# Reading a nanobody interface on an immunity protein, one mutant at a time

The target is Immunity protein 50 of a polymorphic toxin system, from *Nonlabens*.

Target sequence: MNEEIYISDSFGDFNVVVEGDEHSLWAYVFENVNEEYQILCDGFICSRGLTVQSNEDVKTYIEKGSQPPLMEEYASTVAIQENLSPTDISISINMVEIVVEVKSVPFLKIDFEHLKPYSKAVSKDGPYGFAWREEI

Starting nanobody, numbered sequentially along the chain: QVQLVESGGGLVRTGGSLRLSCAASGSVNSRSIMKWYRQAPGLQREWIATILYEEQIFYASSVEGRFTGSRENEETVYLYLNNLEPEDTAVYYCEVQPTFRARAYWGQGTQVTVSS

This is the structural model for those sequences.
């Protein structure tokens, strides 16, 4: 029973979309070039309550063309964020980076220099992006 | 925009091997979803393999153990076809999805013909 989430924001020629399905929340970055949007990158924000352990379960989602739920091997201790609504999500964009917050906590950071998505929901680098490493 | 070119198809005898290549250009990276499909005459397109990040590859049960996929880099994937049988005769297609929600981009296909 997850609420539909679709949020966007723009900065210059860039558009950032946060979109959720039943299992996951993702961000997508688009650039407007000659009035046509091009995808620059995406980033995994968090799981909405489901993780999967086996490659066979992931295979089923891939075959359907669905986004697979977060695999447990890539899940951090904060990966699951339940009962999300659009008001829990905020997007900040500046010249250096895009940050997506979940319940006022930064969860996804995409730097413009490398277009790499760093996520607090991710424990190691993989298909869901890069693990966010906090600085001391 | 993504463009794909498959290559490496040809005529081989039963039991033979081939290596198919798919070269992608445009907005692709190591996290783009690369897939292989095939279509035999008069049949529906059949999913063969999906290559995710580096080491995560999924195969259809019809080819598991005989076909091996790999990603060389962000732009190039291979499909190694071993122990080929006449039933493997088809046009093999590469597909890329930049994200799970993006539209798929397809190549022109490469013909594989397995003779007895």
């Amino acid at each position: 029973m997850n609420e539909e989430i679709y949020i966007s924001d723009s900065f210059g020629d860039f558009n950032v979309v946060v979109e959720g399905d039943e299992h996951s929340l993702w961000a997508y970055v688009f650039e407007n070039v000659n009035e046509e949007y091009q995808i620059l990158c995406d980033g995994f924000i968090c799981s909405r309550g489901l993780t999967v352990q086996s490659n066979e379960d992931v295979k089923t989602y891939i075959e359907k063309g669905s986004q697979p739920p977060l695999m447990e091997e890539y899940a951090s201790t904060v990966a699951i964020q339940e009962n999300l609504s659009p008001t829990d999500i905020s997007i900040s964009i500046n010249m250096v980076e895009i940050v997506v917050e979940v319940k006022s906590v930064p969860f996804l950071k995409i730097d413009f220099e490398h277009l790499k998505p760093y996520s607090k929901a991710v424990s190691k680098d993989g298909p869901y992006g890069f693990a966010w490493r906090e600085e001391i | 925009q993504v463009q794909l070119v498959e290559s490496g198809g040809g005529l081989v005898r039963t039991g033979g091997s081939l290596r198919l290549s798919c070269a992608a250009s445009g907005s692709v990276n190591s996290r783009s979803i690369m897939k292989w499909y095939r279509q035999a005459p008069g049949l529906q397109r059949e999913w063969i393999a999906t290559i995710l990040y580096e080491e995560q590859i999924f195969y259809a049960s019809s080819v598991e153990g005989r076909f091996t996929g790999s990603r060389e880099n962000e732009e190039t994937v291979y499909l190694y076809l071993n122990n080929l049988e006449p039933e493997d005769t088809a046009v093999y297609y590469c597909e890329v999805q930049p994200t799970f929600r993006a539209r798929a981009y397809w190549g022109q296909g490469t013909q594989v013909t397995v003779s007895s």

The structures are models, and the effect of every mutation was computed from the predicted interface; nothing here was measured in an experiment.

## The edge of CDR3 and the faces of CDR1 and CDR2

The first mutant carried a single mutation in CDR3, A102V. It underperformed the starting design in silico, so the starting design stayed in place as the working design. Ala102 had only grazed target Ile39, and with valine there the model no longer settled on a reliable arrangement of the two proteins. Valine is bulkier than alanine, and the extra volume may have been hard to fit, though without a dependable pose that remains a guess.

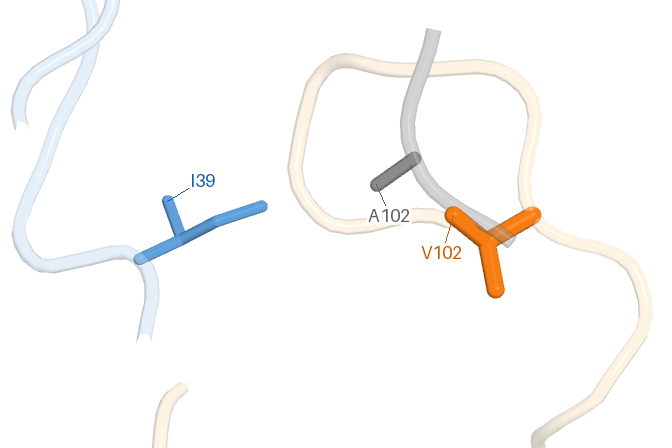
Close-up of A102V near target Ile39, with the old side chain in gray, the new one in orange and the target in blue. Dashes in these pictures mark polar contacts in a single prediction; the text counts only contacts that most of the models share.

The next mutant combined R31K in CDR1 with Q56T and F58I in CDR2. Its predicted affinity fell, and the working design was unchanged. All three original side chains had been busy. Arg31 formed a salt bridge with target Asp42 and hydrogen-bonded to the backbone of Asp42 and Pro127. Gln56 hydrogen-bonded to target Tyr74, and Phe58 packed against Asn55, Val58, Lys59 and Ile62 of the target. The mutant gave no trustworthy pose, so its new contacts cannot be read. Lysine keeps arginine's positive charge but has fewer groups for hydrogen bonding, and isoleucine lacks phenylalanine's ring; either change could have contributed, and the three were never separated.

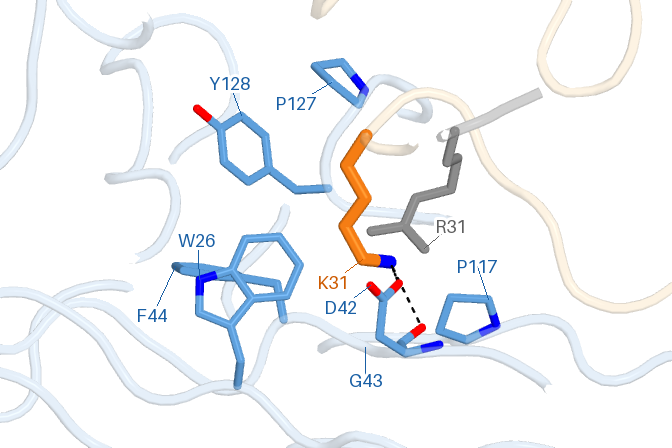
Close-up of R31K, with target residues including Asp42, Pro117, Pro127 and Tyr128.

## CDR2 and CDR1 beside the target's loops

Y53D, in CDR2, came alone. This mutant far outperformed the working design in silico and replaced it. Tyr53 had packed on target Gly126 and Pro127. Asp53 instead hydrogen-bonded to target Tyr74 and formed a salt bridge with target Lys124, a natural match of opposite charges. The whole pose shifted as well: Arg31 now packed on target Gly126 and Phe130, while Arg101 gave up its salt bridge with target Glu19. The gain therefore probably reflects the new arrangement as well as the new charge pair.

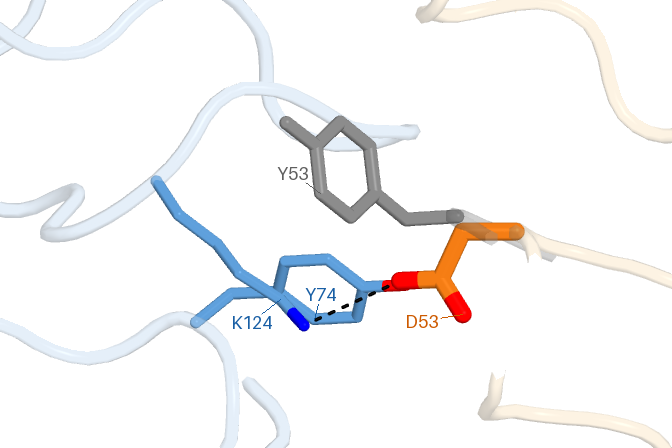
Close-up of Y53D, with target residues Tyr74 and Lys124.

Three mutations followed on that design: V28I and N29Y in CDR1, and T99G in CDR3. The mutant underperformed in silico and was set aside. Position 28 had no steady contact with the target before or after. Tyr29 gained ground, packing on target Lys116 and Pro117 where Asn29 had only brushed Phe130. Thr99, however, had hydrogen-bonded to target Asp42 and packed against it, and Gly99 kept just a light touch. Glycine has no side chain with which to hold Asp42, which is a plausible part of the loss. The pose also moved, and Arg101 lost a salt bridge with target Asp21, so the blame cannot be assigned to one mutation.

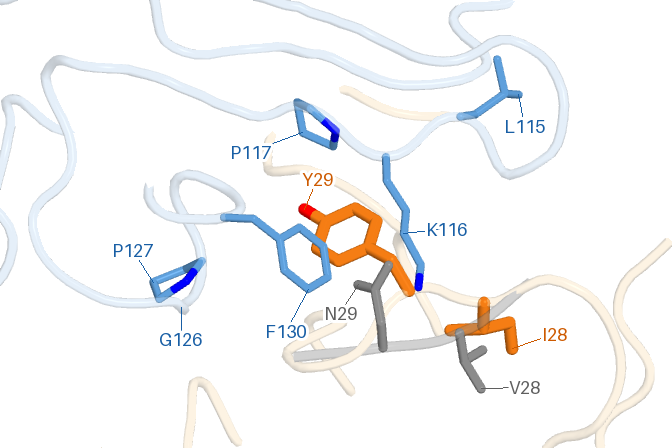
Close-up of N29Y and V28I, with target residues including Lys116, Pro117 and Phe130.

## The CDR3 contact surface and its CDR2 neighbor

The next mutation, F100Y, sat in CDR3 and differed from the original by one hydroxyl group. The mutant fell far behind the working design in silico, which was kept. Phe100 had packed on target Gln67, Pro68, Pro127 and Tyr128; for Tyr100 the model offered no reliable placement. One inference is that the added polar hydroxyl was poorly accommodated where the phenylalanine ring had packed.

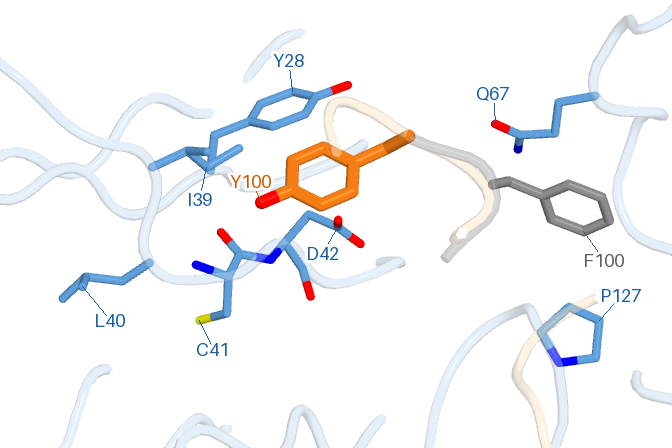
Close-up of F100Y, with target residues including Asp42, Gln67 and Pro127.

Another mutant joined T50V in CDR2 to T99I and F100I in CDR3. Predicted affinity fell sharply, and the working design stood. Thr50 had packed on target Ile62, Thr99 had both hydrogen-bonded to and packed on Asp42, and Phe100 had its cluster around Gln67 and Pro127. Again no dependable pose emerged. Isoleucine cannot replace threonine's hydrogen bond or phenylalanine's flat ring, so both CDR3 changes are reasonable suspects, but the data do not divide the penalty among the three.

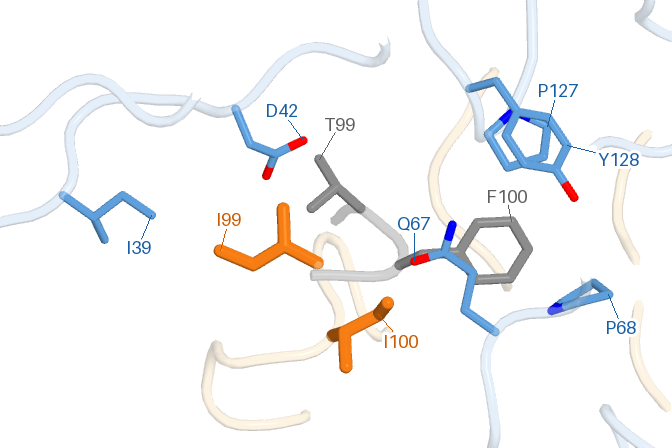
Close-up of F100I and T99I, with target residues Ile39, Asp42, Gln67, Pro68, Pro127 and Tyr128.

S30N in CDR1, Y59T in CDR2 and R101S in CDR3 were then introduced together. This mutant, too, underperformed by a wide margin in silico and was not carried forward. Ser30 had made only light contacts, and Tyr59 contributed a hydrogen bond from its backbone to target Lys59. Arg101 did far more: a salt bridge with target Asp21, hydrogen bonds to Tyr28 and Gln67, and packing on Trp26, Tyr28 and Asp42. The mutant's pose was too uncertain to show what replaced them. Serine is short and uncharged, so it could not have kept the salt bridge; that likely hurt, although the other two mutations may have too.

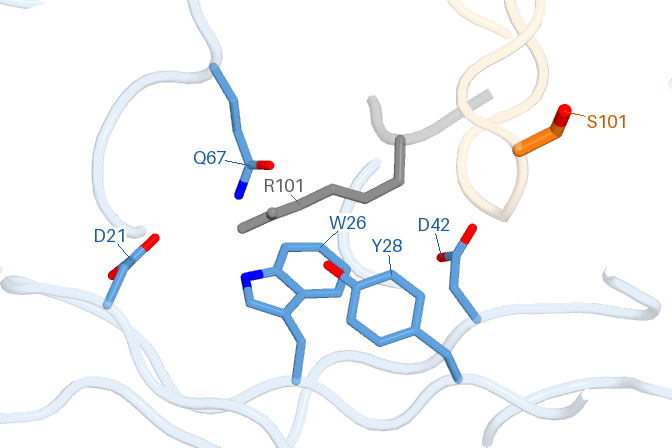
Close-up of R101S, with target residues Asp21, Trp26, Tyr28, Asp42 and Gln67.

Y59F then changed CDR2 position 59 alone, removing only a hydroxyl. Predicted affinity dropped steeply, and the working design held its place. The backbone hydrogen bond to target Lys59 survived. The pose shifted, though, with Trp47 of the binder's framework no longer packing on target Lys59 and Arg101 losing its hydrogen bond to Gln67. Those losses fit a weaker interface, but the contacts do not explain why removing this hydroxyl should cost so much.

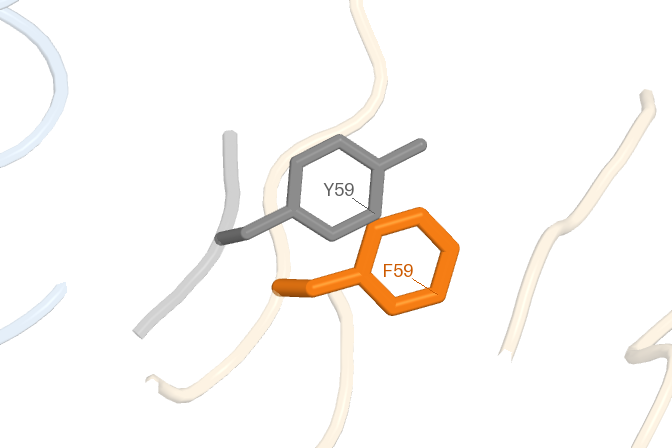
Close-up of Y59F, where no target residue lies close enough to be drawn.

## CDR2 and CDR3 across the target's helix and strands

The following mutant brought Q56L and F58Y in CDR2 together with F100W in CDR3. It outperformed the working design in silico and took over from it. Leu56 packed on target Tyr74 and Pro127, where Gln56 had leaned on Glu73. Tyr58 stayed against Val58 and Lys59 and picked up Ile62. Trp100 packed on Ile62, Ser66, Gln67 and Pro68, and in the shifted pose Arg101 regained a salt bridge with target Glu19. Tryptophan's large aromatic surface suits this mostly packed site, but the improvement belongs to the set, not to any one member.

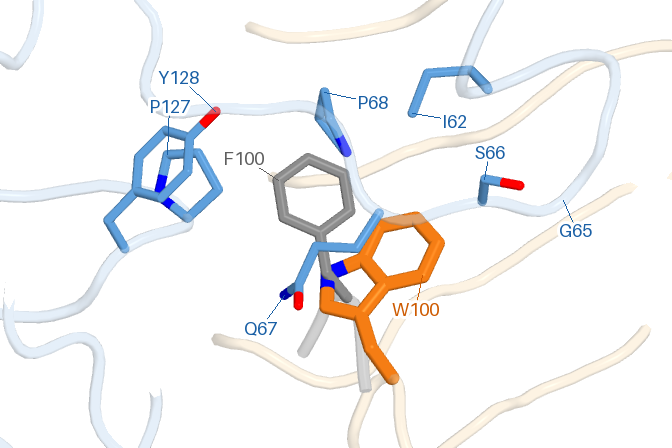
Close-up of F100W, with target residues including Ile62, Gln67, Pro68 and Tyr128.

P98I, also in CDR3, was made on its own. Predicted affinity rose, and this mutant became the working design. Pro98 had made no steady contact with the target; Ile98 reached target Leu40, if only lightly. Elsewhere, Arg31 recovered a hydrogen bond to the backbone of Pro127. A nonpolar side chain near leucine is chemically sensible, but such a faint contact is unlikely to be the whole explanation.

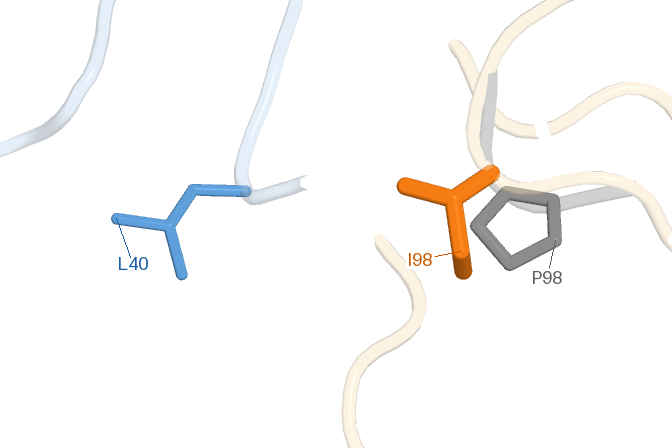
Close-up of P98I, with target residue Leu40.

Next came Y58V, a lone mutation in CDR2. The mutant underperformed in silico, leaving the working design as it was. Val58 still packed on target Lys59 and Ile62 but lost Val58 of the target. Around it, Arg31 left Gly129 and Leu56 left Tyr74, even as Leu52 and Asp53 gained contacts with Ile62 and Gly126. The smaller, ringless side chain probably covered less of the helix than tyrosine did.

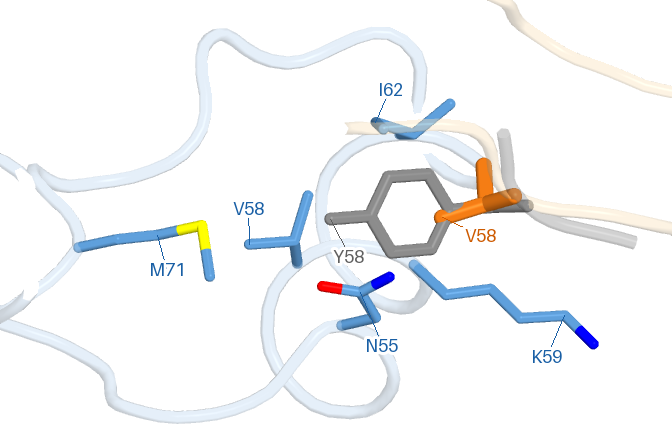
Close-up of Y58V, with target residues Asn55, Val58, Lys59, Ile62 and Met71.

M34F in CDR1, D53Y in CDR2 and A104G in CDR3 arrived as a group, the second of them restoring the starting residue at position 53. This mutant outperformed its predecessor in silico and became the new working design. In the pose of that moment Asp53 had only skimmed target Tyr74 and Pro127, whereas Tyr53 packed on Asp125, Gly126 and Pro127. Tyr58 also gained target Asn55. Positions 34 and 104 had no steady target contact before or after. The larger aromatic surface at 53 is the most visible change, but effects of the other two within the binder cannot be excluded.

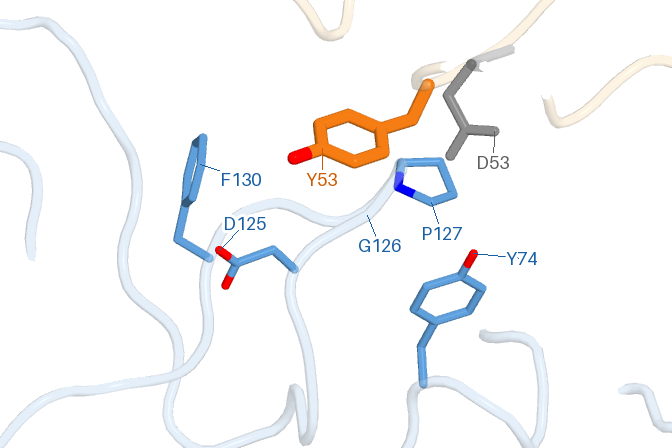
Close-up of D53Y, with target residues Tyr74, Asp125, Gly126, Pro127 and Phe130.

## Both loops together

S30R in CDR1, Y58F in CDR2 and W100Y in CDR3 formed the next combination. The mutant lagged far behind in silico, and the working design remained. Arg30 made only light contacts, as Ser30 had. Phe58 kept target Lys59 but lost Asn55, Val58 and Ile62. Tyr100 left the Ile62-to-Pro68 surface for Tyr28, Phe30 and Ile39, and Trp47 lost both Ile62 and Glu63. New contacts from Ser27 and Asn29 did not make up for this. Tyrosine's smaller ring system may hold the original surface less well than tryptophan's, but the three mutations were not separated.

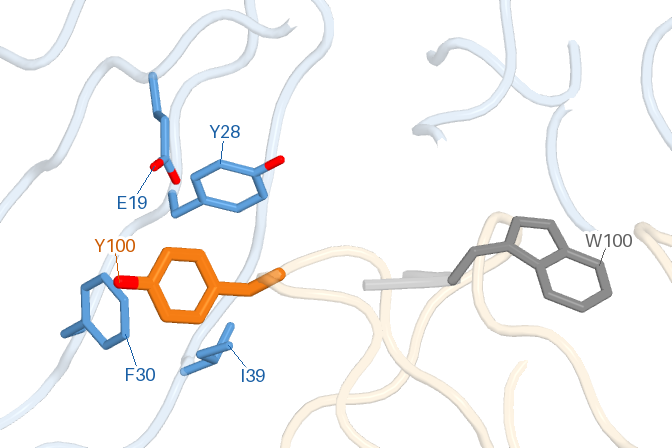
Close-up of W100Y, with target residues Glu19, Tyr28, Phe30 and Ile39.

Another triple mutant combined F34M in CDR1 with I98R and W100Y in CDR3. Its predicted affinity was also far lower, and it was discarded. Position 34 again touched nothing steadily on the target. Arg98 packed on target Leu40, more firmly than Ile98 had, while Tyr100 kept Gly65, Ser66 and Gln67 but lost Ile62 and Pro68. Trp47 once more came away from Ile62 and Glu63. Placing a charged side chain beside leucine is a plausible cost, shared in unknown proportion with the change at 100.

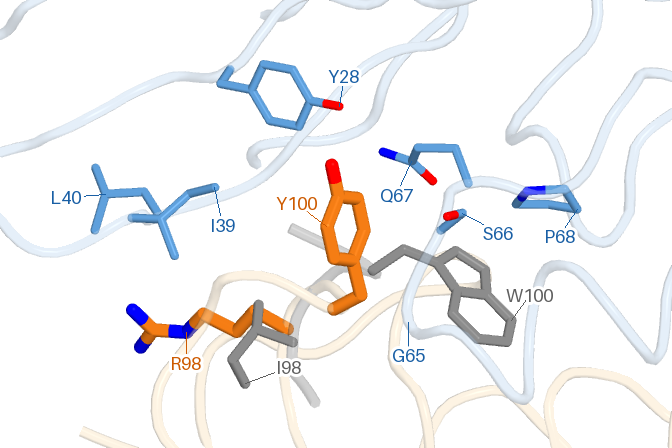
Close-up of W100Y and I98R, with target residues including Leu40, Gly65, Gln67 and Pro68.

The last mutant had one mutation, L56S in CDR2. It performed about on par with the working design in silico, so nothing was replaced. Leu56 had packed on target Met71 and Pro127; Ser56 merely touched Pro127, and Tyr58 lost Asn55. Leu52 gained packing on Pro127, which may have offset part of the loss.

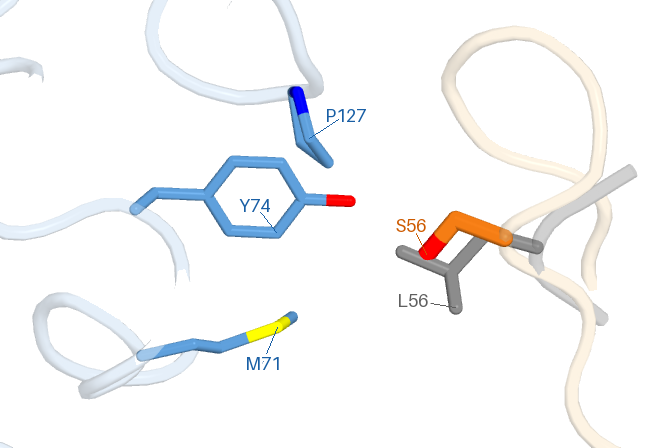
Close-up of L56S, with target residues Met71, Tyr74 and Pro127.

The best design overall was therefore the mutant that introduced M34F, D53Y and A104G, predicted to be far better than the start: QVQLVESGGGLVRTGGSLRLSCAASGSVNSRSIFKWYRQAPGLQREWIATILYEELIYYASSVEGRFTGSRENEETVYLYLNNLEPEDTAVYYCEVQITWRARGYWGQGTQVTVSS

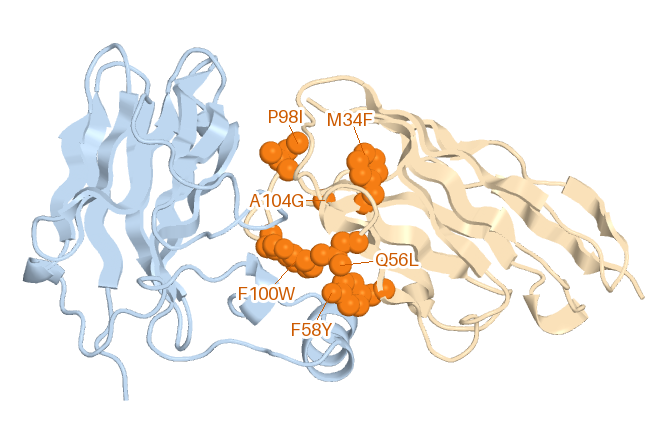
The whole final complex, with the target in pale blue, the binder in pale orange and the side chains that differ from the start as orange spheres.

## What this target wants from a binder

The predictions favor positive charge at two binder positions. Arg31 pairs with target Asp42, and Arg101 with Glu19 in the final model. Replacing either went badly, though only alongside other mutations. Between them, Thr99 packs on Ile39, Cys41 and Asp42; neither glycine nor isoleucine did well there, again in combinations.

Position 100 calls for a broad aromatic side chain against Ile62 and the Gly65–Pro68 loop. Tyrosine was clearly worse than phenylalanine when changed alone, and it also appeared in two poor combinations that replaced tryptophan. Tryptophan arrived in a successful set, so its own advantage is likely but not isolated.

At position 58, tyrosine is favored over valine for covering Asn55, Val58, Lys59 and Ile62; its edge over phenylalanine is unsettled. Tyr59 is best left alone, even though its contacts do not say why.

Position 53 depends on the pose: aspartate helped early, while tyrosine returned in a later, better set. Position 56 tolerates leucine or serine about equally in the final setting. At 98, isoleucine is favored over proline, and arginine is a risk. Finally, the predictions advise against added bulk at Ala102 and against judging a mutation by its new contacts alone, since several poor mutants gained some while losing others.